The surface this antibody covers is a patch of two helices and their neighboring loops, where proline, alanine, serine and leucine side chains lie among positively charged arginines. It belongs to our target, a TrmB family transcriptional regulator from the DPANN group.

Here is the target: MSLNPYERAILSVLLNSRRSLTTGEIAERSRISWNTAEKYLKYLMERGWVKRSQWGSRYYWKAIVKHRY

And here is the starting antibody Fv: VH: QVQLQESGPGLVKPSETLSLTCSVSGASISDDFWIWIRQPAGKGLEWIGRFYKGLGPSYNPSLRSRVTMSVDTSKNQFSLKLTSVTAADTAVYYCARNDPSLSSLFEAAYWGQGTLVTVSS VL: DIQMTQSPATLSASVGDRVSITCRASQSIDYALAWYQQKPGKAPKLLIYKADNLASGVPSRFSGSGSGSEFTLTISSLQPDDFAIYYCQQNYNMLSTFGQGTKVEIK

Co-folded model of the target and the binder:
């Protein structure tokens, strides 16, 4: 299953960072809404493209390296 | 293999609209990030913008008021319009595409050969 | 707006030299930096992405380093094929900016 443009934008933002990013940081850098970012981050996680961790009350996201598109 | 070819008029009069088309083979225009870049003679590269179907374009802020990008999925083409041109818009114009096999999606990995557009009366 | 400044503007070197080109961003851009090579009359060619990853088919004498606001392209042993203009490009926030270019020419 191919990635749509939102998922590709989000993944590229994550791949350009060596640290985990919050949903808000991803939304800001991808130039999409927070709700859109959360929606597609969840889809990416379900398909093994990203992983999520929690620090306090916030979720942080990181790309799983070397996926084919 | 992905191939990109720019086409359009070589000469545009001042104050008119520059229109270019990038014809794409070997990939669907709807599946990826598409880029326009220009280069005036003897000068550096200038990023014009990036188009994603569904998200729409991102434009260089200095050009945003004059630039429109669009796609025609039936012809597998994506297009650039730049309005109100001046001599400063004379340049070689390139279309480009990312390489989806890279672990980064915003770089121009595939380039057309470029087309010169001259703005002159 | 994120501005990219390259130095030097022109670099004269001999075959076999180790050469380095610097690119500086006006703010932190994390690792969102690419390097391109352009020869006369041709479209640019991607060399490095995400600061230090070699693009497919690029010789191993090319390497990238840096993060944040300062980045370096290094050619460990300059070859005749490497005389060209080099550009950096930032991709931090869905907008992009090229540096002004660095010409590497024969001494």
């Amino acid at each position: 299953m191919s990635l749509n443009p939102y998922e590709r934008a989000i993944l590229s933002v994550l791949l350009n960072s060596r640290r985990s990013l919050t949903t808000g940081e991803i939304a800001e850098r991808s130039r999409i809404s927070w709700n859109t970012a959360e929606k597609y981050l969840k889809y990416l996680m379900e398909r093994g493209w990203v992983k999520r961790s929690q620090w306090g009350s916030r979720y942080y996201w990181k790309a799983i390296v070397k996926h084919r598109y | 293999q992905v191939q990109l070819q720019e086409s359009g008029p070589g000469l545009v009069k001042p104050s008119e609209t520059l229109s270019l088309t990038c014809s794409v083979s070997g990939a669907s225009i709807s599946d990826d990030f598409w880029i326009w870049i220009r280069q005036p003679a003897g000068k550096g590269l200038e990023w014009i913008g990036r188009f994603y179907k569904g998200l729409g374009p991102s434009y260089n802020p200095s050009l945003r008021s004059r630039v429109t990008m669009s796609v025609d999925t039936s012809k597998n083409q994506f297009s650039l319009k730049l309005t109100s041109v001046t001599a400063a818009d004379t340049a070689v114009y390139y279309c480009a595409r990312n390489d989806p096999s890279l672990s980064s999606l915003f770089e121009a990995a595939y380039w057309g050969q470029g087309t010169l557009v001259t703005v002159s009366s | 707006d994120i501005q990219m400044t390259q130095s030097p503007a022109t670099l004269s070197a001999s075959v076999g030299d180790r050469v380095s080109i610097t690119c500086r961003a006006s703010q932190s851009i994390d690792y969102a930096l690419a390097w391109y090579q352009q020869k006369p009359g041709k479209a640019p060619k991607l060399l490095i992405y995400k600061a230090d990853n070699l693009a497919s088919g690029v010789p191993s004498r090319f390497s990238g380093s840096g993060s944040g606001s300062e980045f370096t392209l290094t050619i460990s042993s300059l070859q005749p094929d490497d005389f060209a203009i080099y550009y950096c490009q930032q991709n931090y926030n869905m907008l992009s900016t090229f540096g002004q270019g660095t010409k590497v020419e024969i001494k």

I mark antibody residues HC for the heavy chain and LC for the light, numbered sequentially along each chain. Every structure and every effect on binding here is computed, and none is measured.

At the start, the HC loops sit over target Pro5, Tyr6, Arg8 and Ser12, while the LC loops mainly cover Leu15 to Arg18 and Arg29 to Arg31. Each candidate is made from, and compared with, the best design so far, which I call the reference.

We begin in CDR-L1, with threonine in place of LC Asp30. This candidate ranks lower. The aspartate hydrogen-bonds to target Ser17 and forms a salt bridge with Arg29. Threonine cannot supply that charge, a plausible cause, though the new complex is too uncertain to show it.

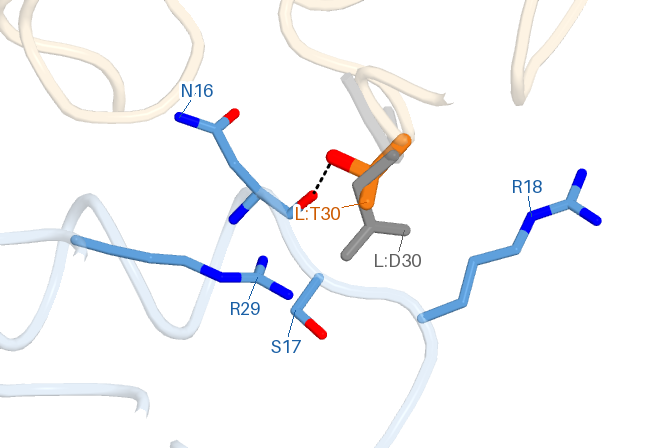
Threonine (orange) in place of LC Asp30 (gray), with target Asn16, Ser17, Arg18 and Arg29 in blue. Here and below, any dashes link polar atoms that lie close in one sampled model; the description keeps to bonds found in a majority of the models.

In CDR-H3, leucine in place of HC Phe106 is predicted to be harmless. Both side chains rest against target Ser12, so a smaller hydrophobic group seems adequate. Elsewhere, HC Tyr52 gains contact with target Arg8, and HC Arg64 nears the like charge of target Arg31. With no net gain, phenylalanine stays.

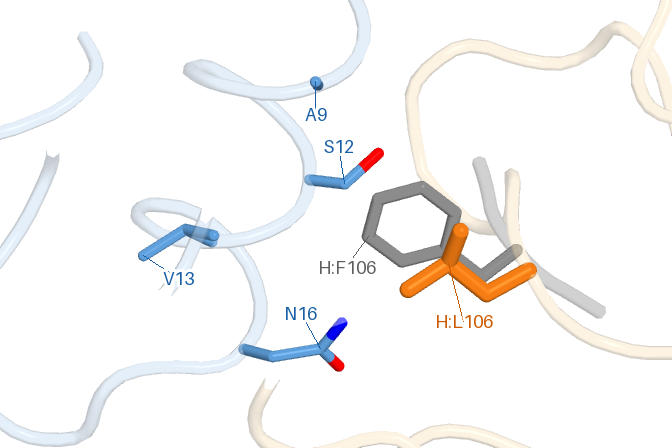
Leucine in place of HC Phe106, beside target Ala9, Ser12, Val13 and Asn16.

Now take serine in place of HC Tyr52, in CDR-H2. Predicted affinity increases, and this becomes the reference. The tyrosine lies against target Pro5, which serine only grazes. Less contact does not itself explain a gain; perhaps the ring hinders the seating of nearby loops.

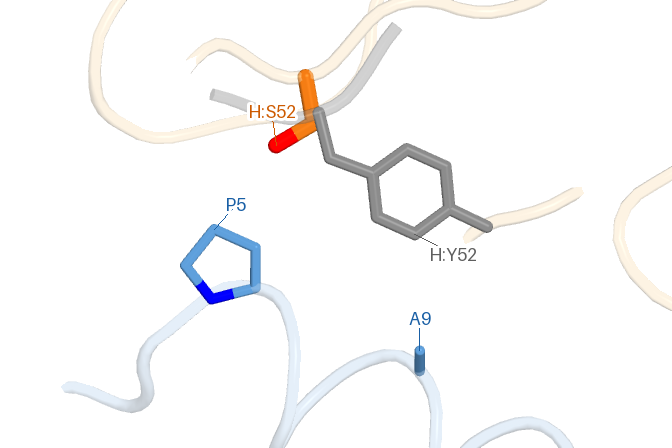
Serine in place of HC Tyr52, near target Pro5 and Ala9.

With aspartate in place of LC Asn93, in CDR-L3, the candidate ranks far lower. The asparagine leans on target Arg29, where an acid might seem welcome. But the edited antibody cannot be placed reliably, and the contacts leave the drop unexplained.

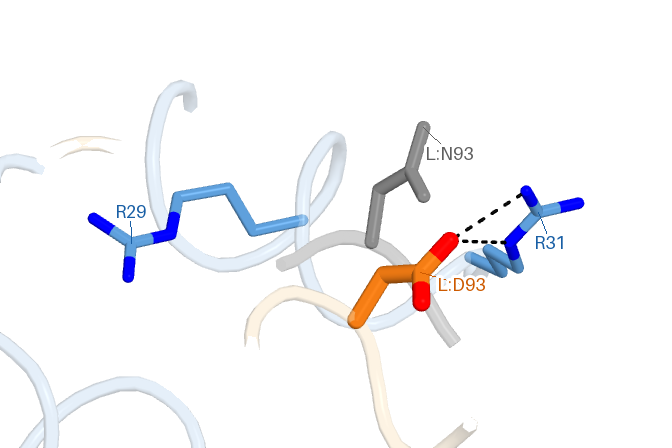
Aspartate in place of LC Asn93, with target Arg29 and Arg31.

Next come threonine in place of HC Phe106 and glutamine in place of LC Tyr92, in CDR-L3. Together they are computed to be strongly unfavorable. In the reference, the phenylalanine covers target Ser12, and the tyrosine both presses on and hydrogen-bonds to target Arg29. No dependable complex emerges without them. Lost ring packing may matter, but we cannot divide the blame.

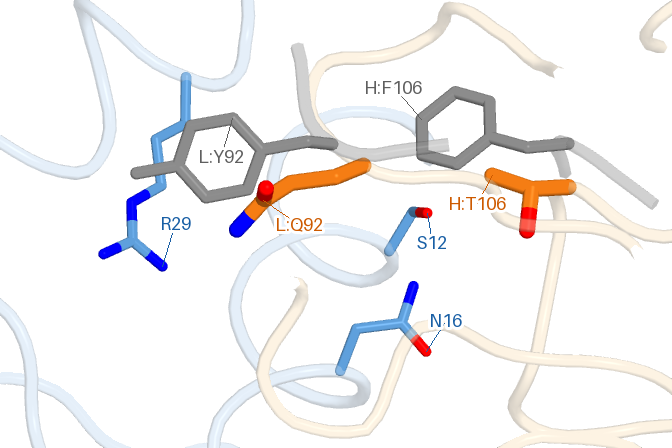
Threonine in place of HC Phe106 and glutamine in place of LC Tyr92, with target Ser12, Asn16 and Arg29.

What about leucine in place of LC Ala32, with methionine in place of LC Lys50? Predicted affinity decreases sharply. The alanine, in CDR-L1, fits against target Asn16; the lysine, in CDR-L2, meets target Leu15 and has a backbone hydrogen bond with Arg18. Crowding or lost charge could be responsible, but the new geometry is unresolved.

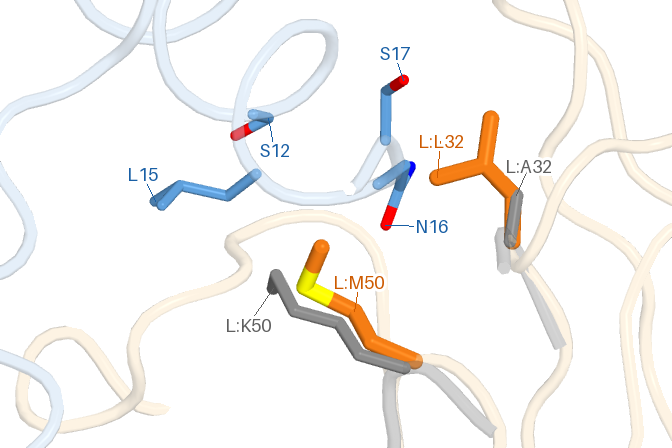
Leucine in place of LC Ala32 and methionine in place of LC Lys50, overlaid on the earlier pose near target Leu15 and Asn16.

Within CDR-L1, we put tryptophan in place of LC Tyr31 and asparagine in place of LC Ala32. The pair is predicted to be very harmful. The tyrosine lies along target Arg18 and makes a main-chain hydrogen bond with the backbone of Asn16, the residue the alanine touches. Larger side chains may spoil this close approach, although there is no trustworthy structure to check.

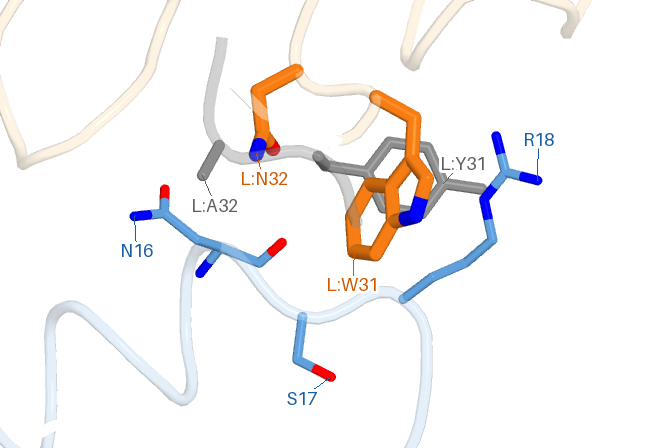
Tryptophan in place of LC Tyr31 and asparagine in place of LC Ala32, by target Asn16, Ser17 and Arg18.

Over in CDR-H1, tyrosine in place of HC Phe33 ranks much lower. The phenylalanine only brushes target Pro5 and Arg8, yet adding a hydroxyl leaves the docking uncertain. Such light contacts do not account for so large an effect.

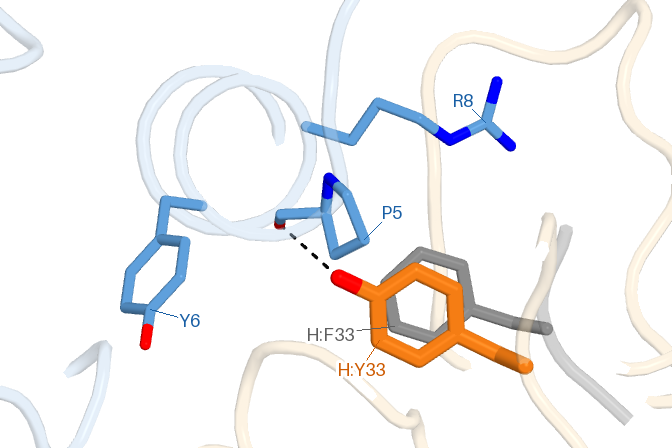
Tyrosine in place of HC Phe33, near target Pro5, Tyr6 and Arg8.

The candidate with tyrosine in place of LC Lys50 is predicted to bind far more weakly. It finds no convincing position on the target. I infer that a rigid ring fits poorly where flexible lysine reaches past target Leu15 toward Arg18.

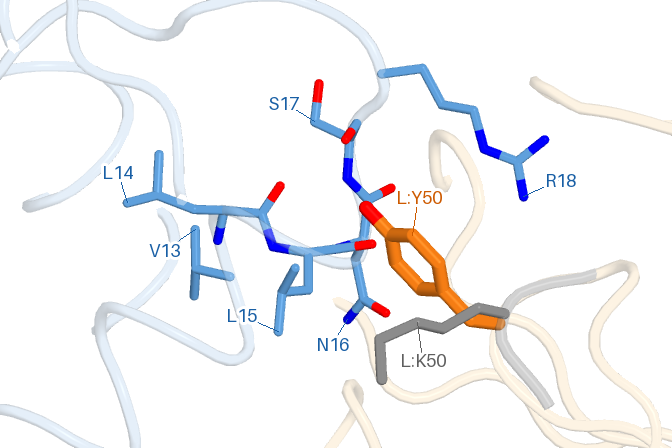
Tyrosine in place of LC Lys50, overlaid on the earlier pose along target Val13 to Arg18.

Back in CDR-H3, proline in place of HC Ser103 is computed to be favorable, and we carry it forward. Serine hardly reaches target Leu15, whereas proline settles against target Tyr69. Its ring suits an aromatic neighbor and may also steady the loop. Meanwhile, target Arg18 trades its salt bridge with LC Asp52 for one with LC Asp30, which loses its hydrogen bond to target Ser17.

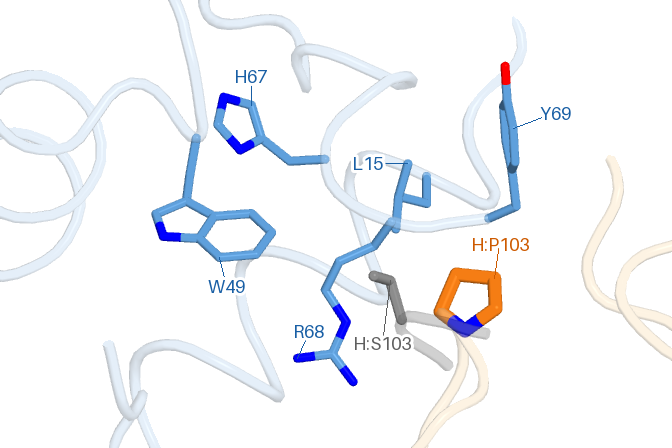
Proline in place of HC Ser103, with target Leu15, Arg68 and Tyr69.

Now we combine alanine in place of HC Ser104 with phenylalanine in place of LC Tyr92. This ranks higher, and both edits enter the reference. The serine merely skims target Ser12 and Asn16. Alanine nestles against target Leu11, with backbone hydrogen bonds to Ser12 and Tyr69, while the LC ring stays on target Arg29. The visible gains are in CDR-H3, but neither edit is tested alone.

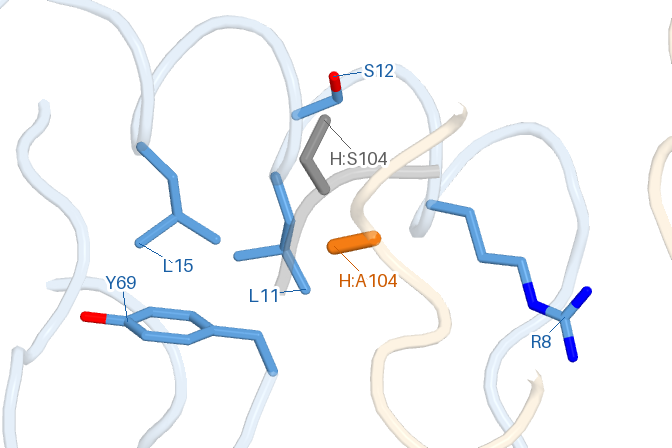
Alanine in place of HC Ser104, with the old binder overlaid on the new pose near target Leu11, Ser12 and Tyr69.

Consider tyrosine in place of both HC Asp32, in CDR-H1, and HC Ser52. Predicted affinity decreases greatly. The aspartate's salt bridge to target Arg8 disappears, and its replacement finds no lasting partner. HC Tyr52 returns to target Pro5, while HC Phe33 loses that residue and HC Pro103 loses target Tyr69.

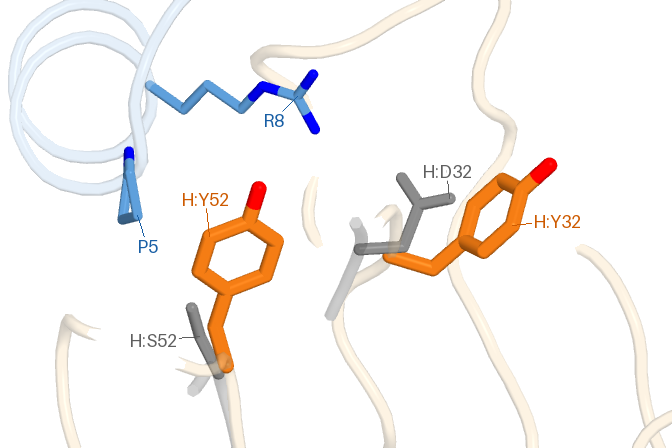
Tyrosines in place of HC Asp32 and HC Ser52, beside target Pro5 and Arg8.

On its own, tyrosine in place of HC Ser52 ranks lower. It contacts target Pro5 and Arg8, so again the larger residue touches more and fares worse. The drop is smaller than for the pair, suggesting that removing HC Asp32 carries its own cost.

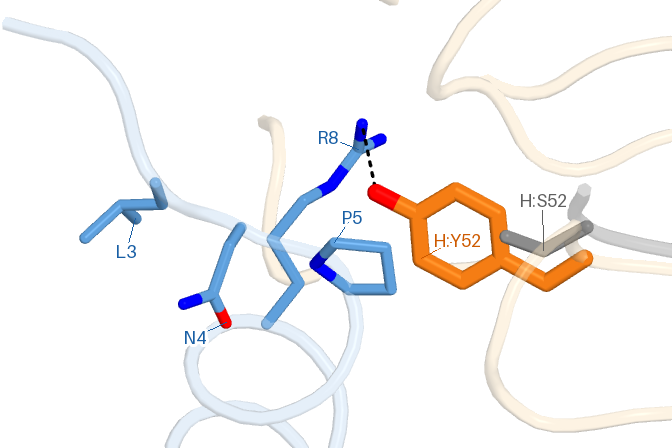
Tyrosine in place of HC Ser52, with target Leu3, Asn4, Pro5 and Arg8.

Aspartate in place of HC Pro103, together with glutamate in place of LC Asn93, is computed to be highly unfavorable. In the reference, the proline touches target Arg8 and Tyr69, and the asparagine meets target Arg29 and has a backbone hydrogen bond with Arg31. The candidate has no well-defined binding arrangement. Whichever edit is responsible, nearby arginines seem no guarantee that acids will help.

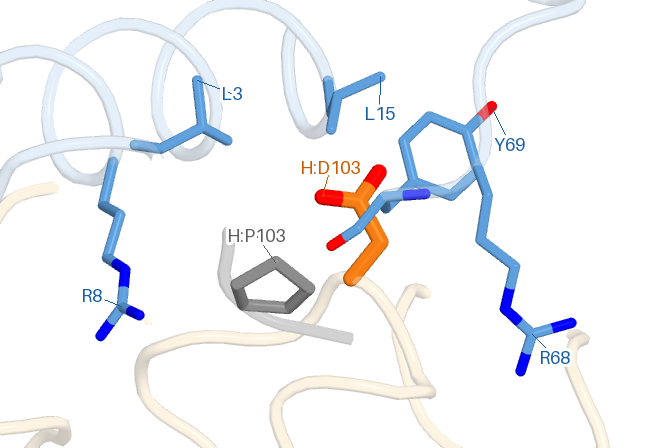
Aspartate in place of HC Pro103, overlaid on the earlier pose near target Arg8, Arg68 and Tyr69.

In CDR-H2, isoleucine in place of HC Gly54 ranks far lower. Glycine sits at the edge of target Pro5 and Tyr6. With isoleucine, the antibody docks differently and the new side chain lands on target Trp49, suggesting that the original fit accommodates it poorly.

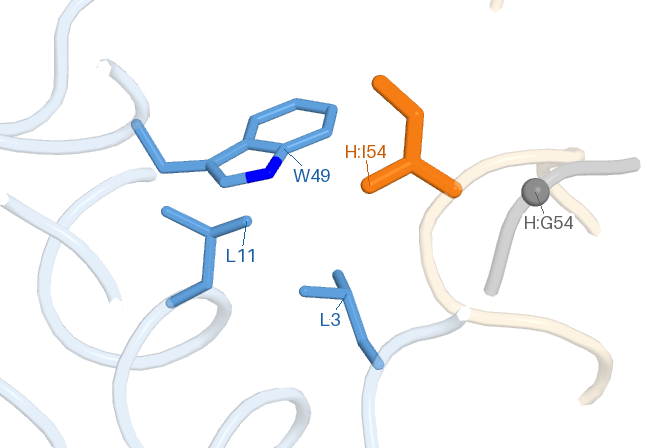
Isoleucine in place of HC Gly54, with the old binder overlaid on the new pose by target Leu3, Leu11 and Trp49.

Take tyrosine in place of HC Gly54, with methionine in place of LC Lys50. This candidate is predicted to bind much more weakly. Both original residues make only glancing contact here. Tyrosine now engages target Pro5 and Tyr6, and methionine spreads over target Ser12, Leu15 and Asn16. However, HC Phe33 and HC Pro103 leave target Arg8, and HC Ala104 leaves target Leu11. Those losses may outweigh the gains.

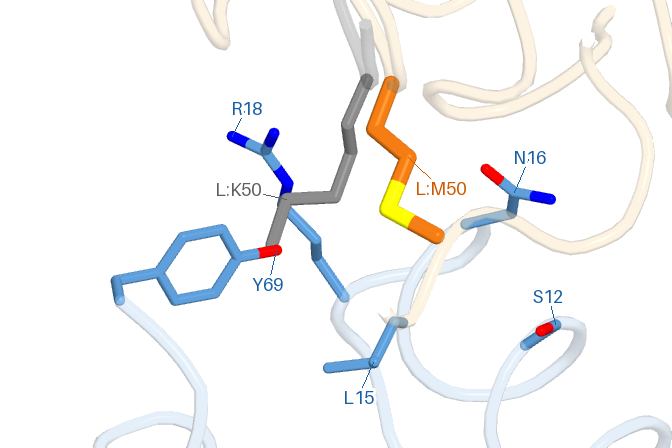
Methionine in place of LC Lys50, among target Ser12, Leu15, Asn16 and Arg18.

We revisit aspartate in place of LC Asn93, on the current reference. It ranks about level and is not kept. The backbone hydrogen bond with target Arg31 survives, and a salt bridge to that arginine replaces packing against Arg29. The same edit ranked far lower earlier, so its effect appears to depend on the surrounding design.

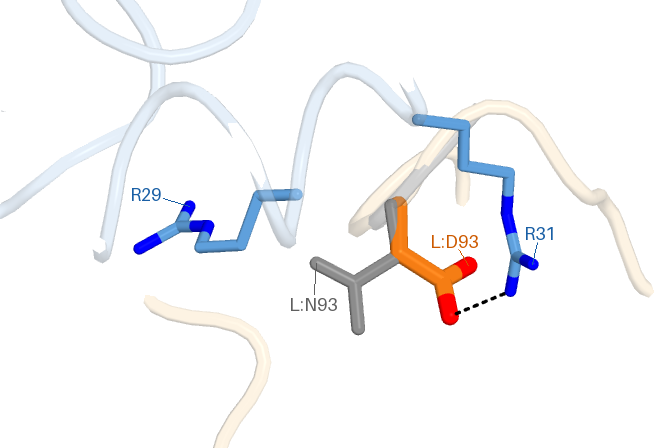
Aspartate in place of LC Asn93, beside target Arg29 and Arg31.

With tryptophan in place of HC Gly54 and tyrosine in place of HC Pro103, predicted affinity decreases steeply. Tryptophan covers target Asn4, Pro5 and Tyr6, but tyrosine gives up proline's hold on target Arg8 and Tyr69 and scarcely reaches Leu15 and Arg68. HC Ala104 also loses its packing with target Leu11 and its bond to Ser12. Either edit could be unseating CDR-H3.

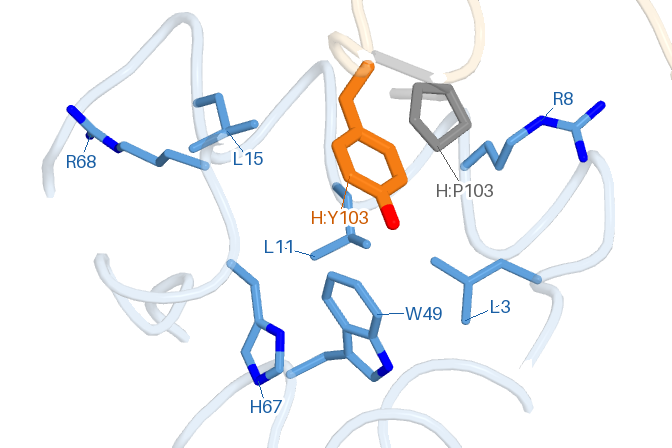
Tyrosine in place of HC Pro103, with target Arg8, Leu11, Leu15 and Arg68.

The best design overall therefore carries HC Ser52, HC Pro103, HC Ala104 and LC Phe92. It ranks far higher than the start, with moderate confidence in its predicted interface.

Here is its sequence: VH: QVQLQESGPGLVKPSETLSLTCSVSGASISDDFWIWIRQPAGKGLEWIGRFSKGLGPSYNPSLRSRVTMSVDTSKNQFSLKLTSVTAADTAVYYCARNDPSLPALFEAAYWGQGTLVTVSS VL: DIQMTQSPATLSASVGDRVSITCRASQSIDYALAWYQQKPGKAPKLLIYKADNLASGVPSRFSGSGSGSEFTLTISSLQPDDFAIYYCQQNFNMLSTFGQGTKVEIK

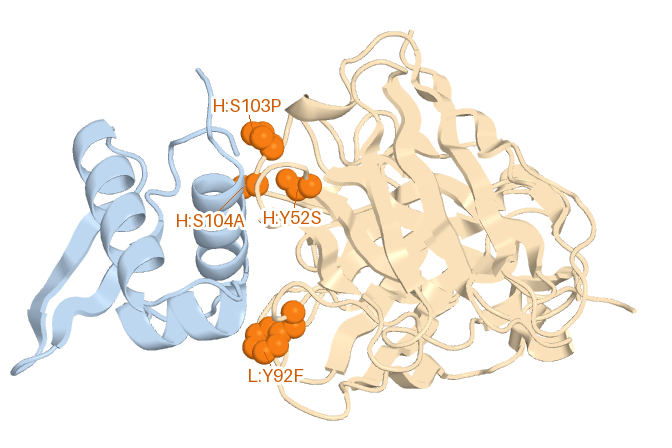
The final complex, with the target pale blue, the antibody pale orange and the changed side chains as orange spheres.

So what does this target want? The predictions favor acids at particular places: HC Asp32 facing target Arg8, and LC Asp30 facing target Arg18 and Arg29. They favor a compact, nonpolar stretch of CDR-H3, with HC Pro103 against target Arg8 and Tyr69 and HC Ala104 against Leu11, though the alanine shares its credit with LC Phe92. At HC position 106, either phenylalanine or leucine serves over target Ser12.

On the light chain, the favored design keeps aromatic LC Tyr31 and small LC Ala32 close to target Asn16, a ring at LC position 92 on target Arg29, and hydrophobic LC Met94 by target Ala9, Ser30 and Arg31. Around target Pro5, HC Phe33 and HC Leu55 do the packing, while HC positions 52 and 54 stay small.

The predictions discourage bulk at those small positions, a hydroxyl on HC Phe33, tyrosine at LC position 50, and removal of the paired acids. They also caution against added contacts that come at the expense of the fit of CDR-H3.